Antibody Fv edits against a MerR family transcriptional regulator from Marixanthomonas

The target is a MerR family transcriptional regulator from Marixanthomonas, possibly only one domain of it.

Target sequence: MAHSKYIQVTTYCKQTKIDRDFVDALQQYGLIEVRTTQKEPCIAEDDITEIERMFRLHKELGINLEGIDTLNHLVKRMHDMEAELFKLKQRLKLYE

Starting antibody Fv, heavy chain then light chain: VH: EVQLVQSGPELKKPGASVKVSCKASGYDFTEGNMNWVRQAPGQGLEWMGWINTKTGEPTYADDFKGRFVFSLDTSVSTAYLQISSLKAEDTAVYYCERNYGESNWGQGTLVTVSS VL: DIQVTQSPSSLSASVGDRVTITCITSTDVRKALNWYQQKPGKVPKLLISGASNLEPGVPSRFSGSGSGTDFTLTISSLQPEDVATYYCLQRRLGLRTFGQGTKVEIK

Predicted starting complex, target first:
């Protein structure tokens, strides 16, 4: 199994031109986690796709962080409902 | 090493004001908002709000909108909590806390308000 | 505002016991929940961030689980040094709410 890789927040923002203030706000709103690795604040590379998705919502659609949080919540609920529907269909298959 | 060093204990009378300082060192002061947390004697932790260390813009929890004011002096990497019109129920330990990649707490400042 | 209800408010257990502390939030906070330990006379210490991420230097007997509205802190084998008050903290939308705390004691 591969270990998660981390990138420093400063390096990530410099390379992608994503505003550091946006990444910091995501962390403060509980939308991402920042972990200190080797005395530097870092993000997991596995989280990059979600950060970039949230950045596009903010920049391209003008959705604020409250809206992004609500959208993330709704998407999660939709995925959970889909997973539950799948489980219920498997159980019905046992009877029919 | 990240350190948050707070000012010493205060003994005040009702109606006075107090200003608690929290001096940060060992990191870029603009990385992570500065939180303020209250703990009355024998009670739990209460989040009071935070101040954005880049802009100086405060956010207050509902119960702390009014007599409580957060401010900064970025030239000395210091956050301040000012409480005006002190009441006996303001007697508590006041902590500053930074949560950005890790959680660092000041040592706490006891403010005692008694007549 | 998001309400956070922590249970139990206190507990006594023997060394080696499994201890479970629960936090329930009034609305879905996803994984934006932290657990703190405060030993008597000490400042709070972060144990778990993001519902389940163990902080560096925290013993592996501590674990967190849950998402949404129901969260659990578990101490798999209680040790004498674990005597403390434990708090959860929700951090959705840039607001913070502490649970009222759970005091853990040794019998």
């Amino acid at each position: 199994m591969a270990h998660s890789k981390y990138i420093q927040v400063t390096t990530y923002c410099k390379q992608t031109k994503i505003d550091r203030d946006f990444v910091d706000a995501l962390q403060q709103y509980g939308l991402i986690e920042v972990r200190t690795t080797q005395k530097e604040p870092c993000i997991a590379e596995d989280d990059i796709t979600e950060i970039e998705r949230m950045f596009r919502l903010h920049k391209e659609l003008g959705i604020n962080l409250e809206g992004i949080d609500t959208l993330n919540h709704l998407v999660k609920r939709m995925h959970d409902m889909e997973a539950e529907l799948f489980k219920l269909k498997q159980r019905l298959k046992l009877y029919e | 090493e990240v350190q948050l060093v707070q000012s010493g204990p205060e003994l005040k009378k009702p109606g006075a004001s107090v200003k608690v300082s929290c001096k940060a060192s060992g990191y870029d002061f603009t990385e992570g908002n500065m939180n303020w947390v209250r703990q009355a004697p024998g009670q739990g932790l209460e989040w009071m709000g935070w101040i954005n260390t880049k802009t100086g813009e405060p956010t207050y929890a509902d119960d702390f909108k009014g007599r409580f004011v957060f401010s900064l002096d970025t030239s000395v990497s210091t956050a301040y909590l000012q409480i005006s019109s002190l009441k006996a129920e303001d007697t508590a330990v006041y902590y500053c806390e930074r949560n950005y990649g890790e959680s660092n707490w000041g040592q706490g400042t006891l403010v005692t308000v008694s007549s | 505002d998001i309400q956070v209800t922590q249970s139990p408010s206190s507990l006594s257990a023997s060394v080696g016991d499994r201890v479970t502390i629960t936090c329930i939030t009034s609305t879905d906070v996803r994984k934006a929940l932290n657990w703190y330990q405060q030993k008597p006379g000490k400042v709070p210490k972060l144990l778990i961030s993001g519902a389940s991420n163990l902080e560096p230097g925290v013993p592996s007997r501590f674990s967190g689980s849950g998402s949404g509205t129901d969260f659990t802190l578990t101490i798999s084998s209680l040790q004498p040094e674990d005597v403390a008050t434990y708090y959860c903290l929700q951090r959705r939308l840039g607001l913070r709410t502490f649970g009222q705390g759970t005091k853990v004691e040794i019998k």

Every structure and outcome described here was computed by a structure prediction model and scored at the interface; none has been tested in the laboratory. Antibody residues carry the prefix H: or L: and are numbered sequentially along each chain; residues without a prefix belong to the target.

The first mutant carried one edit, H:K54R, in CDR-H2. In the baseline, which was the starting design, H:K54 formed salt bridges with D21 and D24, two acids on a target helix. The mutant was predicted to bind about as well as the baseline, so H:K54 was kept. The arginine held both salt bridges and also lay against D21, but it came close to R20, which has the same charge. The likely reason for the even result is that the edit preserved the positive charge that the two acids call for, while the extra contact brought some repulsion with it.

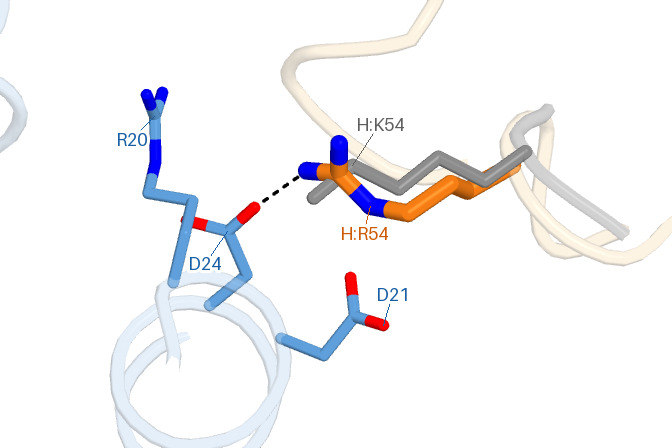
H:K54R, with the old side chain in gray, the new one in orange and the target's R20, D21 and D24 in blue. In every panel, a dashed line is a polar contact in that particular model; only those that persist from model to model count as bonds in the text.

The next mutant combined H:Y100F in CDR-H3 with L:L93I in CDR-L3. H:Y100 hydrogen-bonded to R20 and D24 and lay against D24, Q27, V34 and P41. L:L93 shared a backbone-to-backbone hydrogen bond with Y29 and packed against Y29, E66 and D69. By the model, this pair was less likely to bind, and neither edit was carried forward. The new side chains were not placed reliably enough to read their contacts. Phenylalanine keeps the ring of tyrosine but has no hydroxyl, so lost hydrogen bonding at H:100 may have contributed. Isoleucine changed the side chain's shape at the same time, and the two effects cannot be separated.

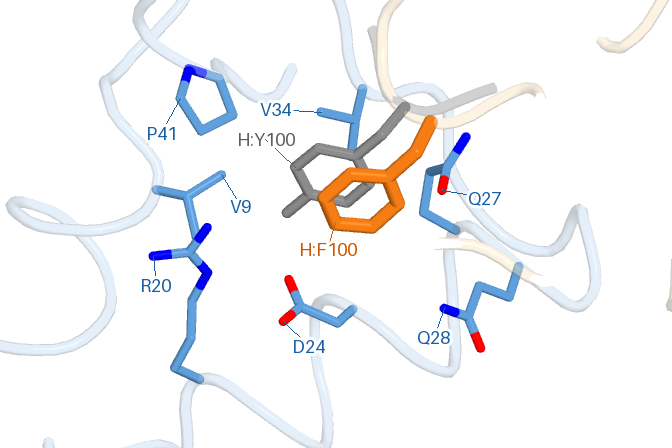
H:Y100F beside the target's V9, R20, D24, Q27, Q28, V34 and P41.

Another pair followed, again on the starting design: H:Y100S and L:L54F. The tyrosine had the contacts just described, while L:L54, in CDR-L2, used its backbone to hydrogen-bond to R35. This mutant was expected to be a far weaker binder, and the baseline stood. Once more the model gave no dependable placement for the new residues. Serine retains a hydroxyl but loses the whole aromatic ring, so a plausible cause is the lost surface against D24, Q27, V34 and P41. The phenylalanine at L:54 may share the blame.

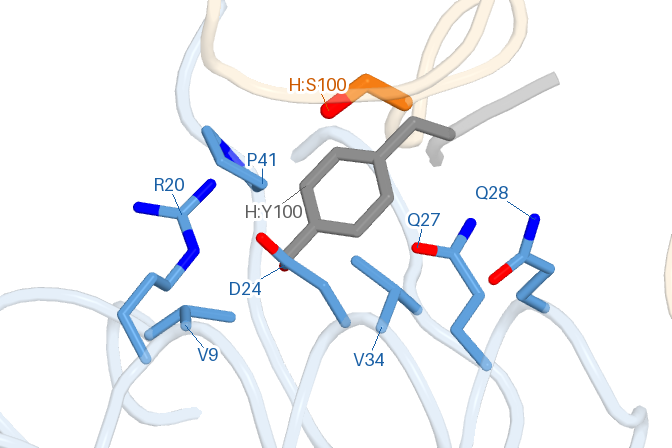
H:Y100S beside the target's V9, R20, D24, Q27, Q28, V34 and P41.

H:G101K was then tried alone. H:G101 sits next to the tyrosine in CDR-H3, and its backbone hydrogen-bonded to V34 and T36, pairing with the target's own backbone at both. The lysine mutant was predicted to bind far worse, and the glycine stayed. No trustworthy position emerged for the lysine. Glycine has no side chain, so the probable difficulty is finding room for a long, charged one where the two backbones run close together.

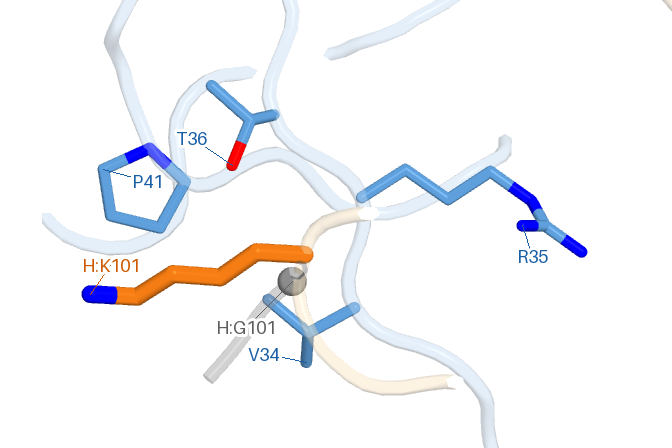
H:G101K beside the target's V34, R35, T36 and P41.

L:R91W, in CDR-L3, came next. The arginine's side chain hydrogen-bonded to the backbone of Q27 and formed a salt bridge with E33. By the score, the tryptophan mutant was neither superior nor inferior to any meaningful degree, and the arginine was retained. The tryptophan lay against G30 instead. Nearby, L:G50 and L:N53 gained hydrogen bonds to E33, and L:D28 still reached H73, now through its backbone instead of its side chain. These new polar contacts may have made up for the lost charge pairing with E33.

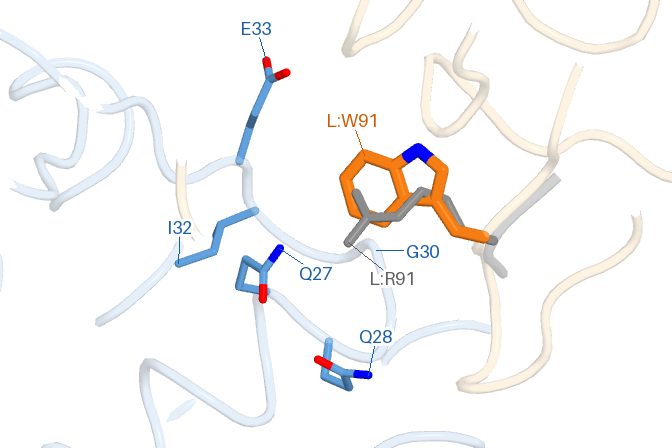
L:R91W beside the target's Q27, Q28, G30, I32 and E33.

The following mutant paired H:Y100D with L:R91N, altering the tyrosine that touched R20, D24, Q27, V34 and P41 and the arginine that reached Q27 and E33. It was far less likely to bind, by the model, and the starting design remained the baseline. Neither new side chain could be placed with confidence. Aspartate removes the aromatic ring and puts a negative charge near D24, which offers a reasonable explanation. The asparagine was not tested separately, so its share is unknown.

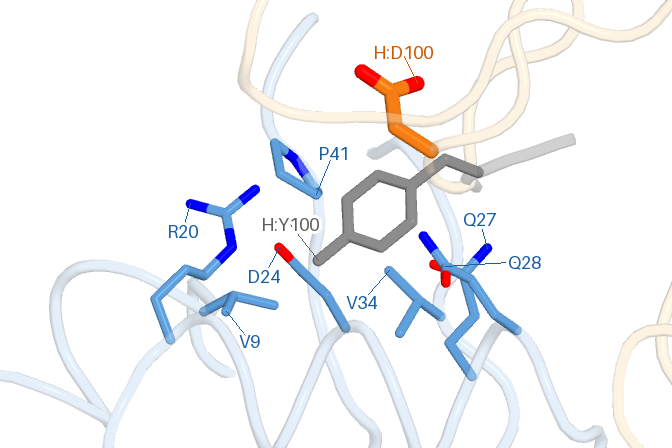
H:Y100D beside the target's V9, R20, D24, Q27, Q28, V34 and P41.

In L:G50F, a single edit in CDR-L2, phenylalanine replaced a glycine that made only slight contact with E33, in a target loop. The mutant was predicted to bind far more tightly, and it became the new baseline. The phenylalanine packed against I32 and E33. Around it, L:S49 and L:N53 gained hydrogen bonds to E33, while L:R91 gave up its salt bridge with that residue, L:D28 lost its hydrogen bond to H73, and L:E55 came close to E33 with the same negative charge. The gain probably came largely from a broad hydrophobic surface covering I32, where glycine had offered almost nothing.

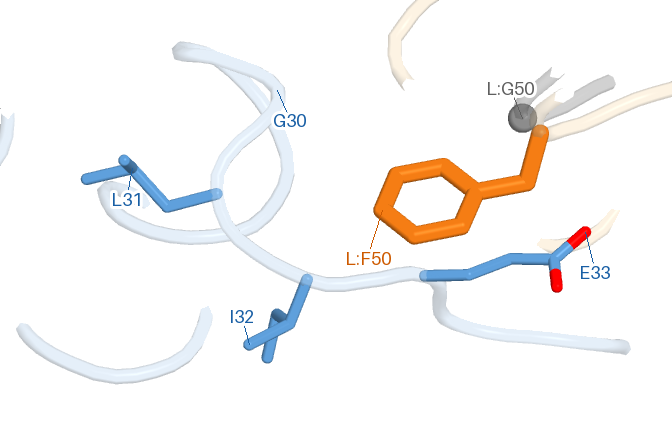
L:G50F beside the target's G30, L31, I32 and E33.

With L:F50 in place, the edit L:F50Y was made at the same position, where the phenylalanine packed against I32 and E33. The tyrosine version was expected to be a far weaker binder, and phenylalanine was kept. The contacts do not explain this. Tyrosine packed against the same two residues, and L:R30 even gained a salt bridge with D69 and a hydrogen bond to its backbone. The added hydroxyl is the only chemical difference, so a polar group may be poorly tolerated here, but nothing in the modelled contacts shows why.

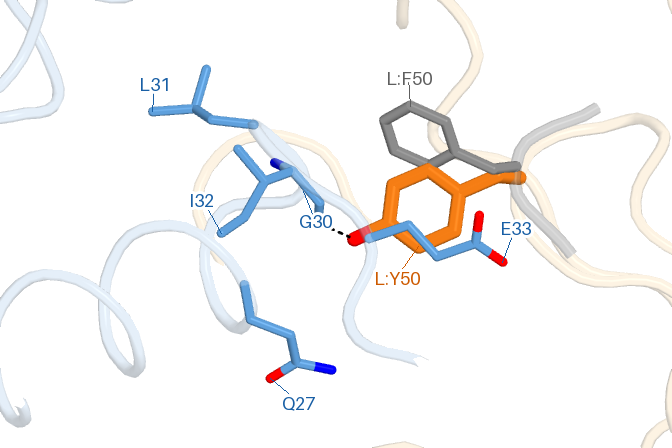
L:F50Y beside the target's Q27, G30, L31, I32 and E33.

H:G101I returned to the CDR-H3 glycine, whose backbone was still paired with V34 and T36. The mutant was far inferior by the score, and H:G101 was left in place. Isoleucine packed against P41, and L:N53 newly touched R35. In exchange, the glycine's backbone pairing disappeared, H:N99 lost its backbone hydrogen bond to Q27, and H:Y100 came away from Q27 and V34. Side-chain bulk probably pushed the loop out of its fit, an explanation that would suit the lysine edit as well.

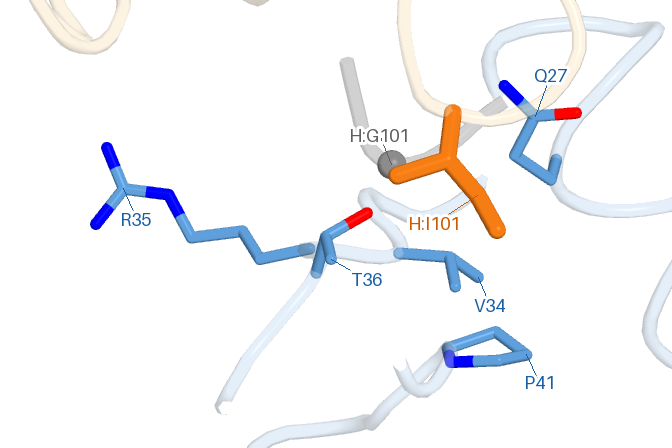
H:G101I beside the target's Q27, V34, R35, T36 and P41.

L:G94K changed another glycine, this one in CDR-L3, where it made only faint contact with Q28 and Y29. By the model, the mutant was more likely to bind, and L:K94 joined L:F50 in the baseline. The lysine lay against Y29, at the end of a target helix, while L:A32 lost its contact with G30. A likely reason is that lysine's long chain covers part of the tyrosine that glycine had left exposed.

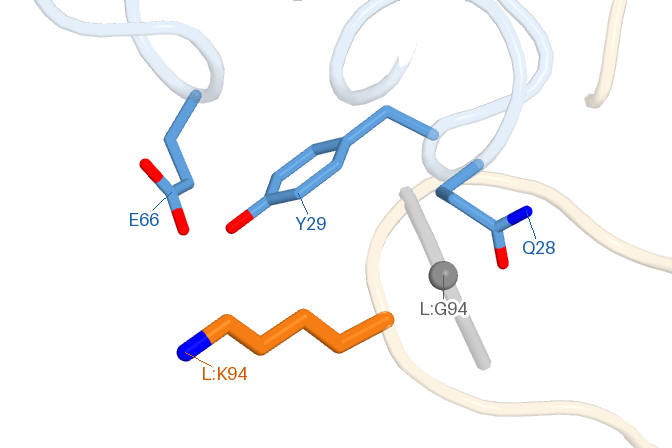
L:G94K beside the target's Q28, Y29 and E66.

L:R91S revisited the CDR-L3 arginine, which by this stage kept only its side-chain hydrogen bond to the backbone of Q27. The serine mutant was predicted to bind about equally well, so the baseline did not change. Serine made only glancing contact with Q28, Y29 and G30, and H:K54 moved against D21. The arginine's remaining bond to Q27 probably contributed little to the predicted binding.

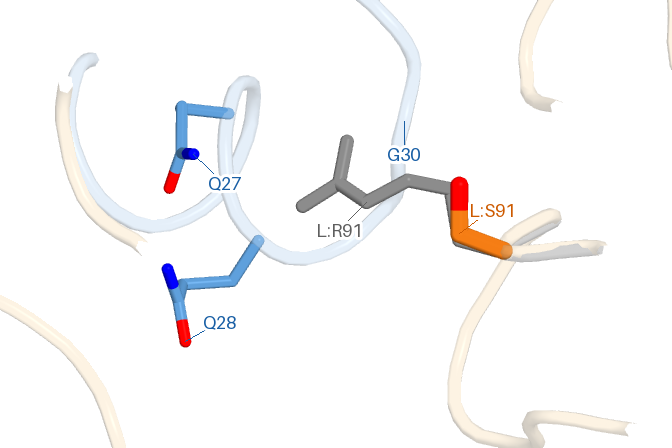
L:R91S beside the target's Q27, Q28 and G30.

Two light-chain edits were then combined: L:A32V in CDR-L1 and L:L93V in CDR-L3. L:A32 lay only loosely near G30, while L:L93 kept its backbone bond to Y29 and its packing on Y29, E66 and D69. The pair was predicted to bind more weakly and was not adopted. Valine at L:32 did pack against G30, and valine at L:93 kept the backbone bond but lost E66. L:R30 gained a salt bridge with D69 and a hydrogen bond to the backbone of G30, and L:K94 gained a salt bridge with E66, while L:R30 left H73 and L:L54 lost its backbone bond to R35. The smaller side chain at L:93 may have cost some packing, but the two edits cannot be told apart.

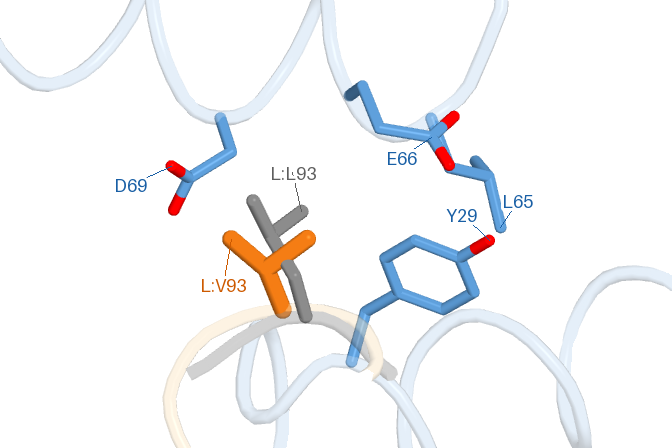
L:L93V beside the target's Y29, L65, E66 and D69.

L:L93F tested that position alone, replacing the leucine that bonded to Y29 through its backbone and packed on Y29, E66 and D69. This mutant was expected to be a weaker binder, and leucine stayed. Phenylalanine made only light contact with Q28, Y29, E66 and D69, the backbone bond to Y29 was gone, and L:D28 no longer packed against H73. The larger ring probably did not fit without disturbing the loop.

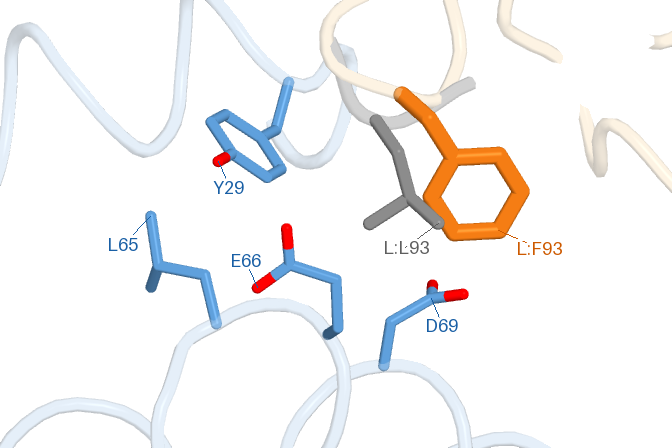
L:L93F beside the target's Y29, L65, E66 and D69.

Next came L:S49Y, at a framework position, together with L:L93T. L:S49 hydrogen-bonded to E33, and L:L93 had the contacts already described. The mutant was inferior by the score, and both original residues were kept. Tyrosine at L:49 packed against E33 and R35, and threonine at L:93 held the backbone bond to Y29 but none of the packing. H:G101 gained a backbone bond to R35, and salt bridges formed from L:R30 to D69 and from L:R91 to E33. Contacts from H:E102 to T36, L:N53 to E33 and L:L54 to R35 were lost. With so many changes in both directions, no single cause stands out.

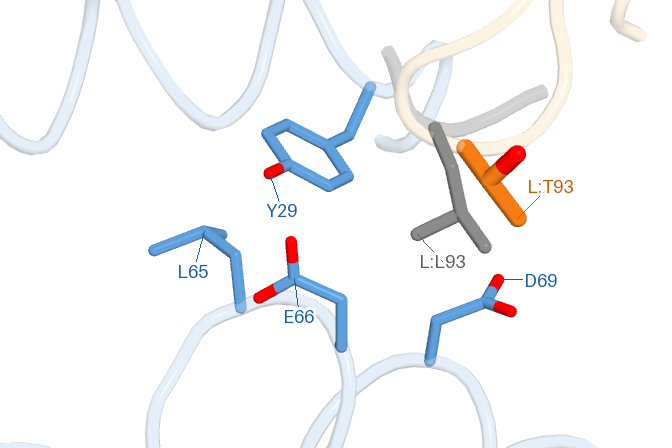
L:L93T beside the target's Y29, L65, E66 and D69.

The last mutant joined H:N33I in CDR-H1 with L:L93G. H:N33 hydrogen-bonded to Q28 and packed against it, and L:L93 again bonded to and packed around Y29. This pair was predicted to bind better, and both edits entered the baseline. Isoleucine still packed against Q28 without the hydrogen bond, and glycine kept only the backbone bond to Y29. L:R30 exchanged its packing on H73 for a salt bridge with D69, H:G101 gained a backbone bond to T36, and H:K54 packed against D21 but lost D24. H:E102 also left T36. The new salt bridge may have helped, but the same one appeared in weaker mutants, so the contacts do not settle the matter, nor do they show which edit mattered.

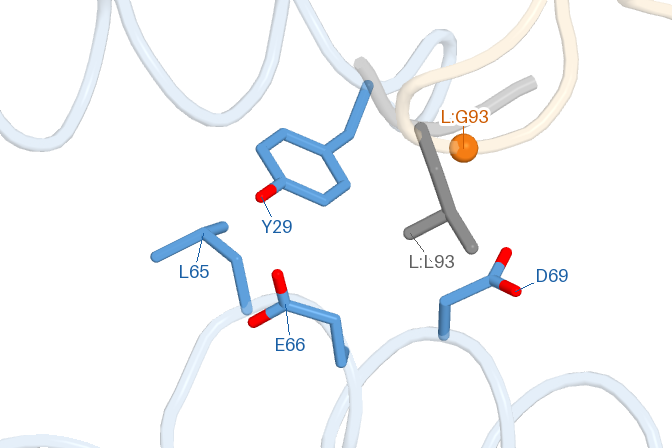
L:L93G beside the target's Y29, L65, E66 and D69.

The best design overall was therefore this last one, carrying L:G50F, L:G94K, H:N33I and L:L93G. It was predicted to bind far better than the starting design.

Final design, heavy chain then light chain: VH: EVQLVQSGPELKKPGASVKVSCKASGYDFTEGIMNWVRQAPGQGLEWMGWINTKTGEPTYADDFKGRFVFSLDTSVSTAYLQISSLKAEDTAVYYCERNYGESNWGQGTLVTVSS VL: DIQVTQSPSSLSASVGDRVTITCITSTDVRKALNWYQQKPGKVPKLLISFASNLEPGVPSRFSGSGSGTDFTLTISSLQPEDVATYYCLQRRGKLRTFGQGTKVEIK

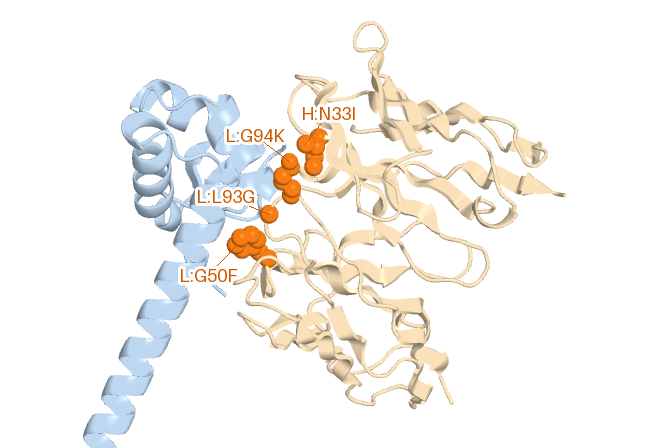
The whole final complex, with the target in pale blue, the antibody in pale orange and the side chains that differ from the start as orange spheres.

Taken together, the predictions favor a binder that covers the target's G30 to T36 stretch closely and meets the charged residues around it with opposite charges. At L:50 they favor phenylalanine, a large and purely hydrophobic side chain against I32 and E33; glycine was much poorer there, and so was tyrosine, for reasons the contacts leave open. At H:101 they favor glycine, whose backbone can pair with V34 and T36, and both bulky replacements should be avoided. At H:100 they favor tyrosine, which combines a ring with a hydroxyl among R20, D24, Q27, V34 and P41. Phenylalanine, serine and aspartate all accompanied losses, though each came with a second edit.

At H:54 a positive charge suits D21 and D24, and lysine and arginine scored alike. At L:94 lysine's long chain against Y29 was preferred to glycine. L:91 looks permissive, since tryptophan and serine each changed little, which makes it a reasonable place to alter other properties. L:93 calls for caution: phenylalanine alone was worse, and glycine succeeded only alongside H:N33I, so neither of those two edits can yet be recommended separately. In the final model, L:R30 and L:R92 pair with D69, L:E55 with R35 and H:E31 with R20. Those four antibody residues were never varied, so keeping their charges is a sensible default, not a tested rule.